Side-chain replacements in an antibody Fv against a DinI family protein

Target, a DinI family protein from Enterobacterales: MRVEVLFDKQAKVSQPVMAALANELQKKISPQFPNARFRVASSSSTLLQVTGTKDETEYQSIQSIIQEIWEDDSWVPVN

Starting Fv, numbered sequentially along each chain: VH: QVQLVQSGAEVKKPGASVKVSCKASGYTVTDYPMHWVRQAPGQGLEWMGYIYPDDGDANYHQNFKDRVTMTRDTSISTAYMELSRLRSDDTAVYYCARGATEKPDIGTMAPWGQGTTVTVSS VL: DIVMSQSPSSLSASVGDRVTITCKSSQSFSGERFVLVPIAWYQQKPGKSPKLLIYWAAFRLSGVPDRFSGSGSGTDFTLTISSLQPEDFATYYCQQGNGGVTFGQGTKLEIK

A model of the two together, with the target as the first chain:
Amino acid sequence: MRVEVLFDKQAKVSQPVMAALANELQKKISPQFPNARFRVASSSSTLLQVTGTKDETEYQSIQSIIQEIWEDDSWVPVN
Amino acid sequence: QVQLVQSGAEVKKPGASVKVSCKASGYTVTDYPMHWVRQAPGQGLEWMGYIYPDDGDANYHQNFKDRVTMTRDTSISTAYMELSRLRSDDTAVYYCARGATEKPDIGTMAPWGQGTTVTVSS
Amino acid sequence: DIVMSQSPSSLSASVGDRVTITCKSSQSFSGERFVLVPIAWYQQKPGKSPKLLIYWAAFRLSGVPDRFSGSGSGTDFTLTISSLQPEDFATYYCQQGNGGVTFGQGTKLEIK
């Protein structure tokens, strides 16, 4: 399984924030999915992609975890 | 509680400038971009750009880049949008809006200020 | 700019109805399975600021009632209200966040 979050370069997401997001994804997802790989980077488009899930139920579990990460600001670096 | 409080209504003549303020409270203002969006009477929402308050880096929509300046004063947690060479079609409500409450900016905005009405009439 | 085209421009419905508002983009976002794209939906009541409902096309913001849902891929995105309530009378905007921000022109929802 692979989880990628790409940000369009015009969004100007800082490297510390991208690194913190990658770490938080790993923290929250790896306990259930120990072989999962994570990438957060700048690109030409903004999207979030999950590949290598076995079924829809597994995807929904990952999606729920990602939403919890997105709605919790405790992991966002302080300046 | 996160709040954005904007300056009061303005009446301007064509050719003038207007500077709208947006005071932020309840969060670390330097951690989130501040967006500016306007809405002409009876019309939809029009994105103008954003500023990151930590370094003052701004990104303007191409329709405004020649006339808009976005600034901030982090010591009083306040963002500013200045629009110059005003025309009658710049009459609108101007909103400040924080980038989404907890995440890297994907262009989503919450919360929004109460809006500032700018009327441009000759 | 990516153009976001909403339909309908206005609609009238009764309390309890299922309502669907659509938004089409001028450029295709990914339509592949398990991809989330930067599409948001906002509610605006007369004289008030817009309020974020949905982000990442399908994530309902914490505190938003569960009757609101978002879906879609490629060029076609929808906001659904599963059982319309009196407080849902408002104008709704879609928004894309890919490299810049563009709003749809809005959909005015009137309750009979």

Nothing here was measured; all structures and binding effects are computational predictions.

1. What heavy Asp105Glu/light Phe59Leu did was sharply reduce predicted binding, so the starting design remained the incumbent. Heavy Asp105 had only grazed target Ala11, whereas light Phe59 in CDR-L2 had rested against target Gln63, Ile66 and Gln67. The variant could not be placed reliably on the target. Losing the ring from that helical surface may have mattered, but the two replacements could not be separated.

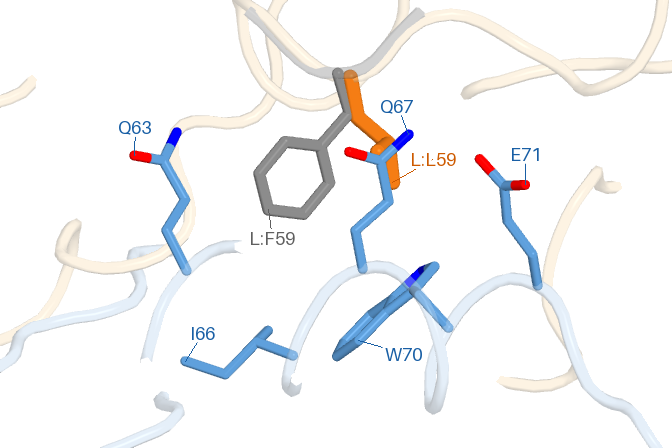
Light Phe59Leu, overlaid on the earlier pose near target Gln63, Ile66 and Gln67, with the old side chain gray, the new one orange and target residues blue. Dashes in these pictures mark polar contacts in a single prediction; the discussion ignores those that don't recur across predictions.

2. Carrying heavy Pro104Ile, the binder was predicted to attach far more firmly, and this variant became the incumbent. The CDR-H3 proline had touched target Phe7, Val13 and Val17. Isoleucine kept these contacts and also reached target Trp70, probably filling the hydrophobic patch more completely. Hydrogen bonds appeared as well, from heavy Thr101 to target Trp70, heavy Lys103 to the target Pro77 backbone, and the light Gly99 backbone to target Asp8.

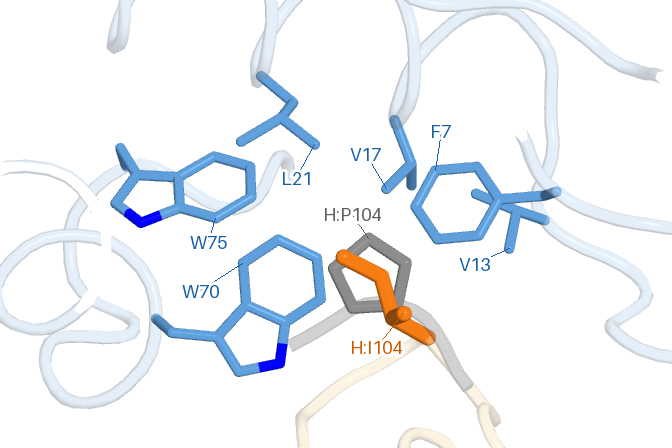
Heavy Pro104Ile among target Phe7, Val13, Val17 and Trp70.

3. Heavy Tyr32Phe left predicted affinity about as it was and was not kept. The CDR-H1 tyrosine had hydrogen-bonded to target Asp73, while phenylalanine, lacking the hydroxyl, made no lasting contact. The bond apparently contributed little, as is common when water can serve the same polar groups.

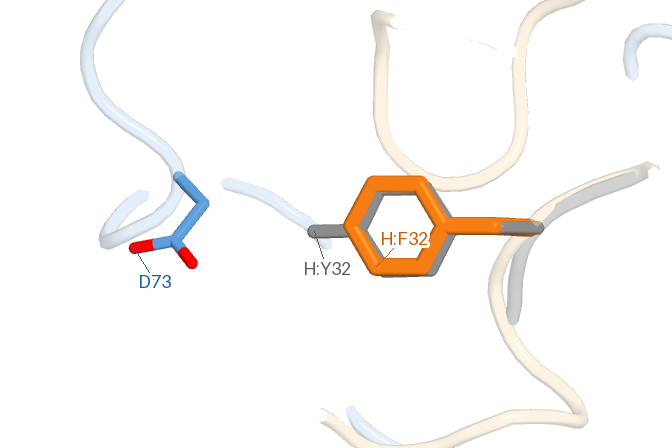
Heavy Tyr32Phe beside target Asp73.

4. Heavy Tyr50Lys/light Arg33Glu favored complex formation in the prediction, giving a new incumbent. Heavy Lys50 lost the tyrosine's hydrogen bond to the target Gln10 backbone, but heavy Tyr52 took it over. In CDR-L1, light Arg33 had only brushed target Val50, whereas glutamate lay against target Thr51 and hydrogen-bonded to the target Gly52 backbone. The light Glu32 backbone also bonded to target Gln49, although light Phe34 and Val35 lost some packing. A better-seated loop could explain the gain, but neither replacement was tested alone.

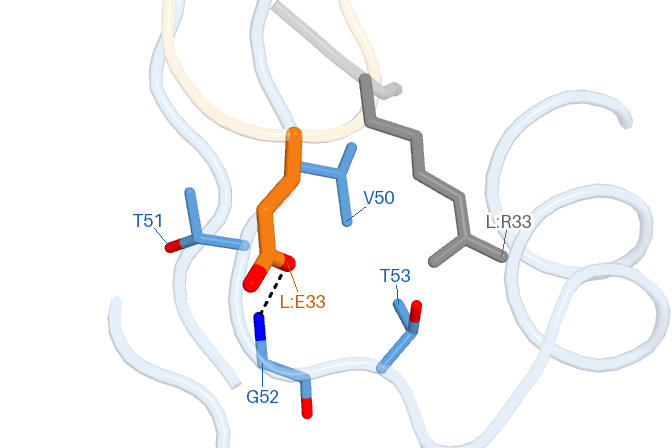
Light Arg33Glu near target Val50, Thr51 and Gly52.

5. Following heavy Asp55Thr/light Phe59Val, computed binding was greatly reduced, and the incumbent stood. Heavy Asp55 had held no stable contact, while light Phe59 had covered target Gln63, Ile66 and Gln67. No dependable model of the new complex emerged. Valine may have been too small for that helical surface, though removal of the heavy-chain charge could also have contributed.

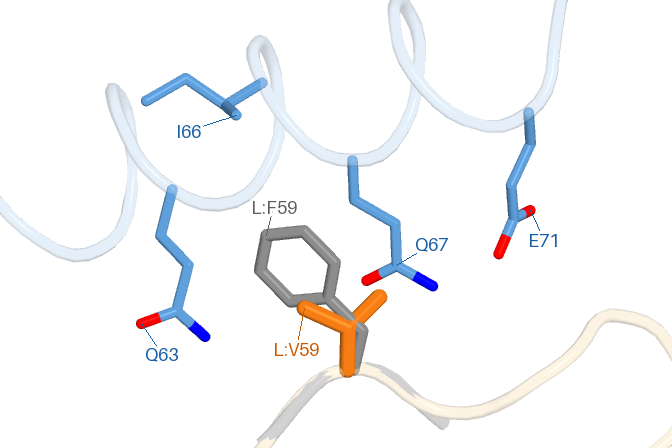
Light Phe59Val, superimposed on the earlier pose, with target Gln63, Ile66 and Gln67.

6. What heavy Glu102Asp did, basically, was leave predicted binding unchanged, and it was not adopted. Glutamate had touched target Val76 with its negative charge close to target Asp73. The shorter aspartate touched both residues but preserved the like-charge pairing, so any repulsion presumably remained. A salt bridge from heavy Asp57 to target Lys12 disappeared without evident cost.

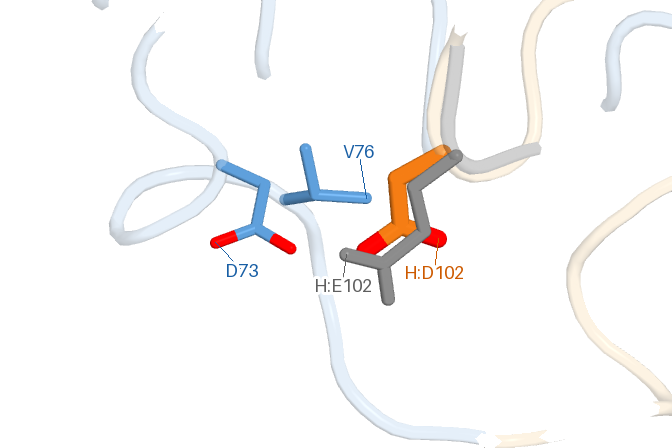
Heavy Glu102Asp with target Asp73 and Val76.

7. With light Leu36Val, the binder was expected to attach far less firmly, and the leucine stayed. Both residues made a backbone-to-backbone hydrogen bond with Leu48 on a target strand, but only leucine also packed against that residue. Valine, shorter by one carbon, apparently could not reach. New contacts from heavy Ile104 and Ile106 to target tryptophans did not compensate.

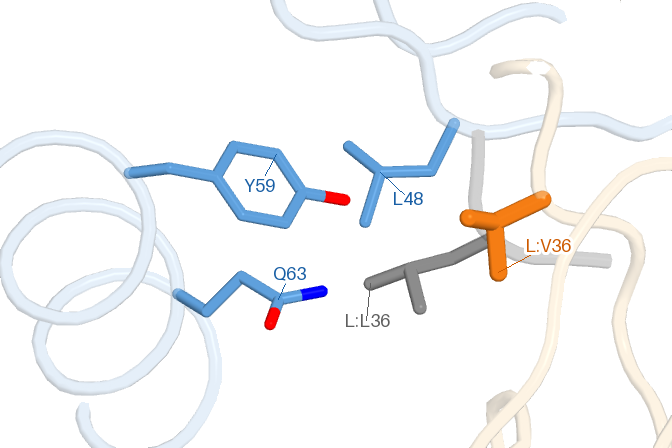
Light Leu36Val near target Leu48, Tyr59 and Gln63.

8. Light Glu33Asp weakened predicted affinity and was set aside. Glutamate had reached target Thr51 and the target Gly52 backbone, whereas aspartate merely skimmed target Gln49 and Val50. Since the charge was unchanged, side-chain length was the likely cause.

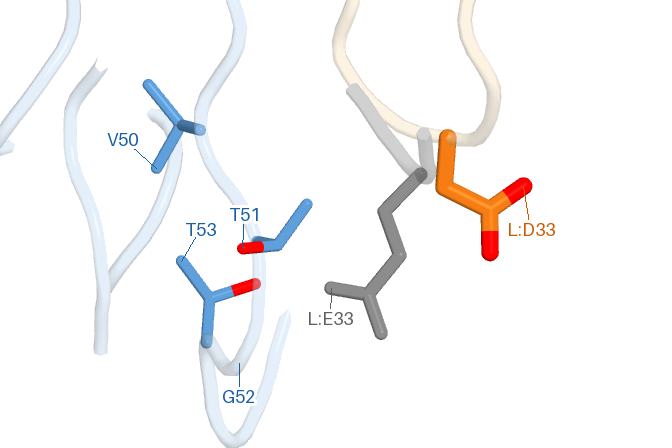
Light Glu33Asp alongside target Val50, Thr51 and Gly52.

9. Heavy Ile106Ser/light Phe34Met was predicted to disfavor complex formation strongly, leaving the incumbent in place. The small, polar serine gave up isoleucine's contact with target Phe7. Methionine retained the backbone pairing with target Val50 and the contact with target Tyr59, but leaned on target Val50 instead of Glu56. The hydrogen bonds made by heavy Tyr52 and Thr101 were lost too. Either replacement could have loosened the hydrophobic fit, and their shares were unresolved.

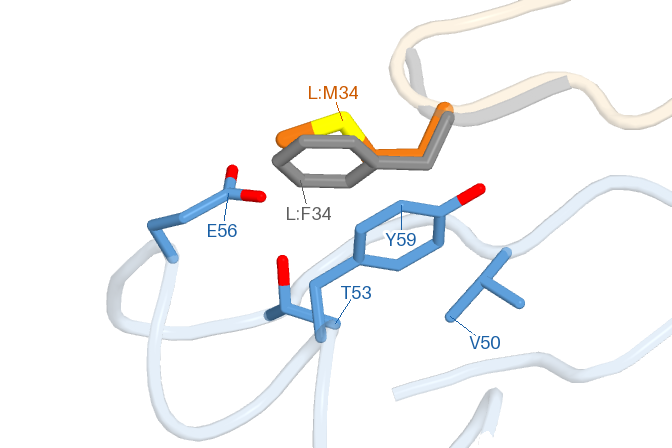
Light Phe34Met among target Val50, Glu56 and Tyr59.

10. After heavy Glu102Asp/light Phe34Ile, modelled binding fell steeply, and neither was retained. Heavy Asp102 again sat against target Asp73 and Val76. Because that replacement had been neutral alone in variant 6, the loss pointed to light Phe34Ile. Isoleucine preserved the backbone bond to target Val50 and the contact with target Tyr59, but no longer touched target Glu56. A broad, flat ring seemed to fit between target strand and helix better than a branched chain.

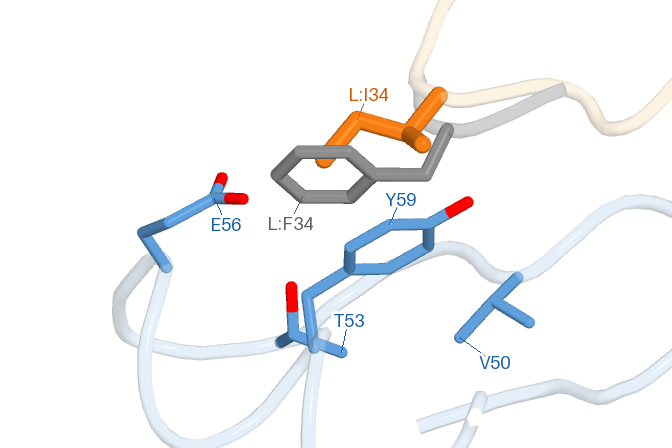
Light Phe34Ile with target Val50, Glu56 and Tyr59.

11. The effect of heavy Ile104Pro was a large drop in predicted binding, so isoleucine was kept. Proline still touched target Phe7, Val13 and Val17, but contact with target Trp70 vanished, along with heavy Thr101's hydrogen bond to it. Heavy Tyr52 also released target Gln10 and Lys12. This mirrored variant 2 and suggested that isoleucine both filled the patch and helped seat neighboring residues.

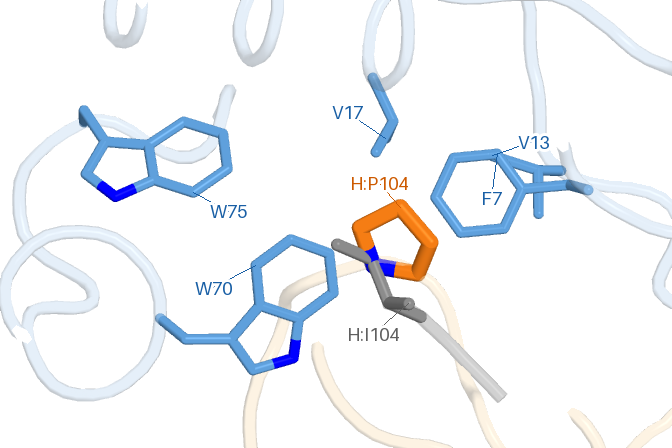
Heavy Ile104Pro near target Phe7, Val13, Val17 and Trp70.

12. Carrying heavy Lys103Val/light Gly97His, the binder was computed to hold much less firmly, and the incumbent remained. Valine kept lysine's contacts with target Val17 and Val76 but had no amino group to bond to the target Pro77 backbone. Light position 97 stayed marginal, brushing target Thr46 instead of Asp8. Meanwhile, heavy Thr101 left target Trp70, and light Asn98 stopped packing against target Thr46. The missing hydrogen bond, a CDR-L3 disturbed by losing glycine, or both could have been responsible.

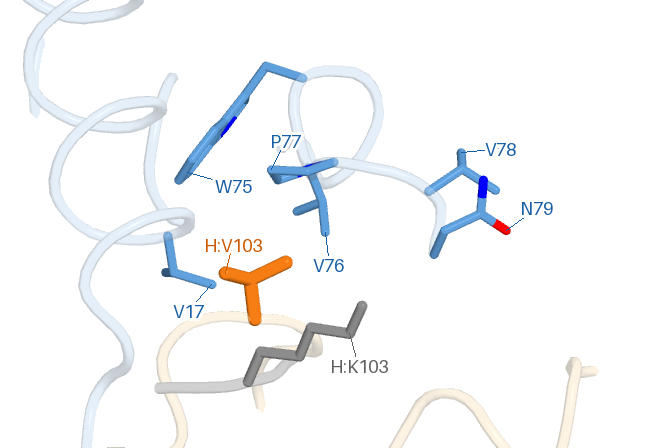
Heavy Lys103Val beside target Val17, Val76 and Pro77.

13. Light Tyr55Gln lowered the expected affinity and was dropped. This framework tyrosine had lain against target Trp70 and Glu71 and hydrogen-bonded to the latter. Glutamine made only glancing contact with target Trp70, and light Glu32 and Glu33 lost their hydrogen bonds to the target. A flexible amide seemed a poor substitute for a ring that supplied both packing surface and a positioned hydroxyl.

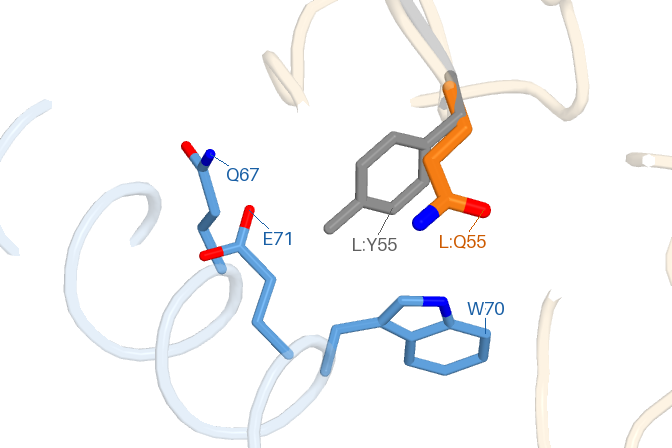
Light Tyr55Gln with target Gln67, Trp70 and Glu71.

14. Light Asn98Lys strongly disfavored the modelled complex and was not carried forward. The CDR-L3 asparagine had fitted against target Ser45 and Thr46, hydrogen-bonding to the latter's backbone. Lysine only grazed target Asp8, Ser44 and Ser45, and light Glu33 lost its hold on target Thr51 and Gly52. This target loop probably suited a short, neutral amide better than a long, charged chain.

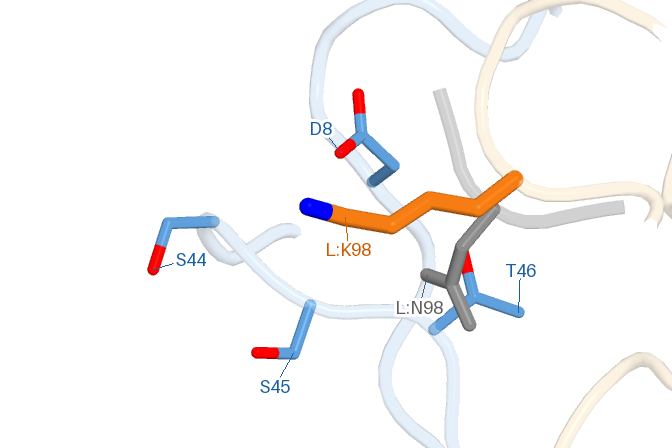
Light Asn98Lys near target Asp8, Ser44, Ser45 and Thr46.

15. Following light Leu61Asp, predicted binding was essentially unaltered, and the incumbent stood. Leucine had scarcely met target Glu71, and aspartate placed a like charge near it. Any repulsion may have been softened by solvent or offset by a new contact between heavy Ile106 and target Trp70.

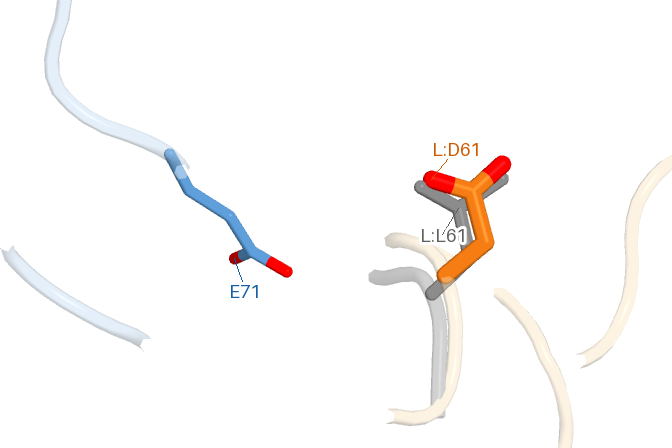
Light Leu61Asp beside target Glu71.

16. What light Phe59Ile did was leave computed binding about the same, so phenylalanine stayed. Isoleucine kept the contacts with target Ile66 and Gln67 but not Gln63, while CDR-H3 gained some contacts and lost others. The ring therefore appeared dispensable, and its loss alone could not explain variants 1 and 5. Those results might have reflected the particular shapes of leucine and valine, or the accompanying heavy-chain replacements.

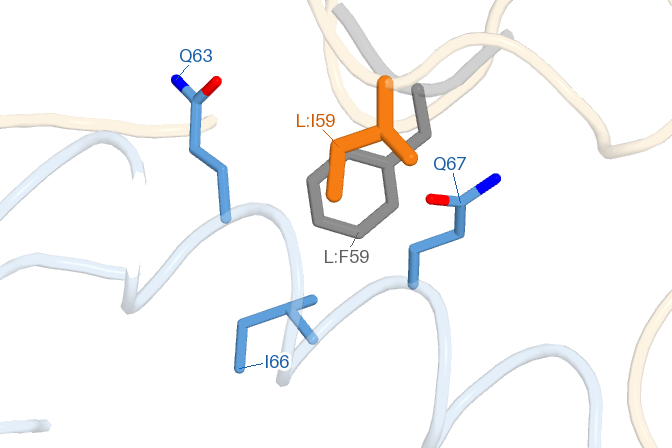
Light Phe59Ile with target Gln63, Ile66 and Gln67.

17. With heavy Glu102Lys, the binder was predicted to attach more firmly, and this variant became the incumbent. Lysine kept the contact with target Val76 and settled against target Asp73, where glutamate had presented a like charge. Since aspartate had made no difference here, relief of repulsion was the likely explanation, although no salt bridge appeared at this position. Light Phe34 also reached target Thr53, and light Ser62 hydrogen-bonded to target Glu71.

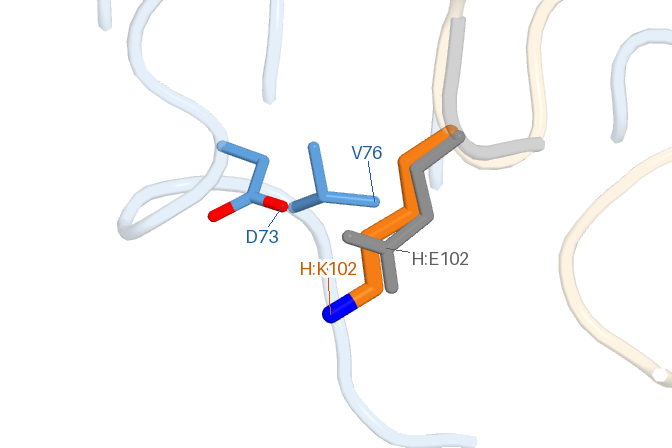
Heavy Glu102Lys near target Asp73 and Val76.

18. Light Ala58Leu left predicted affinity roughly as it was and was not kept. Alanine had made no persistent contact, and leucine only brushed target Tyr59 and Gln63, while light Phe34 slipped off target Thr53. The added hydrophobic bulk apparently found little to pack against.

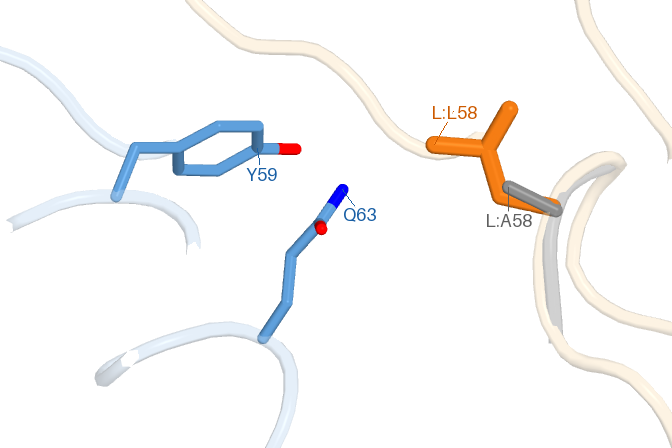
Light Ala58Leu alongside target Tyr59 and Gln63.

The best design overall was variant 17, which carried heavy Tyr50Lys/Glu102Lys/Pro104Ile and light Arg33Glu. It was predicted to bind far better than the start, and its interface was modelled with confidence.

Final sequence: VH: QVQLVQSGAEVKKPGASVKVSCKASGYTVTDYPMHWVRQAPGQGLEWMGKIYPDDGDANYHQNFKDRVTMTRDTSISTAYMELSRLRSDDTAVYYCARGATKKIDIGTMAPWGQGTTVTVSS VL: DIVMSQSPSSLSASVGDRVTITCKSSQSFSGEEFVLVPIAWYQQKPGKSPKLLIYWAAFRLSGVPDRFSGSGSGTDFTLTISSLQPEDFATYYCQQGNGGVTFGQGTKLEIK

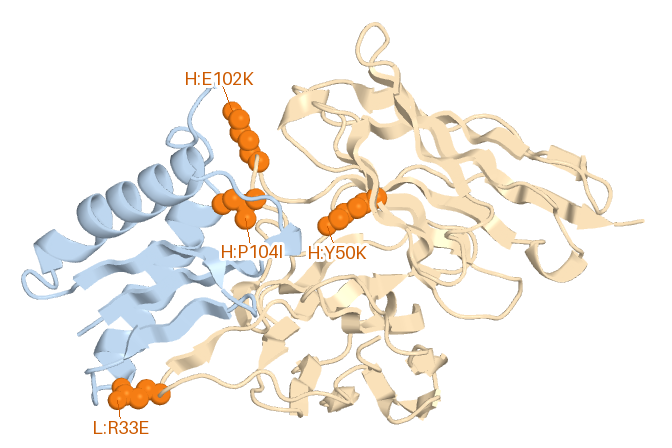
The whole final complex, with the target pale blue, the binder pale orange and side chains that differ from the start as orange spheres.

On the heavy chain, the predictions favored a CDR-H3 that filled the target's hydrophobic patch. The clearest preference was for isoleucine over proline at heavy 104, which in the final model touched target Phe7, Val13, Val17, Trp70 and Trp75. At heavy 102, beside target Asp73, lysine was preferred to either acid. Heavy Lys103, bonding to the target backbone, and heavy Ile106, against target Phe7, also looked worth keeping, although each was replaced only as part of a pair.

On the light chain, the predictions favored backbone pairing with target Leu48 and Val50, supported by leucine at light 36 and, probably, an aromatic ring at light 34. They also favored tyrosine at light 55 against target Trp70 and Glu71, and a compact amide at light 98 against the target Thr46 backbone. Glutamate outperformed aspartate at light 33, though its contacts did not persist in the final model. Light 59 accepted phenylalanine or isoleucine, while the replacements at heavy 32, light 58 and light 61 made little difference. The changes to avoid, by these predictions, were shortening the side chains along the target strand, removing the rings at light 34 and 55, putting lysine at light 98, and returning proline to the hydrophobic patch.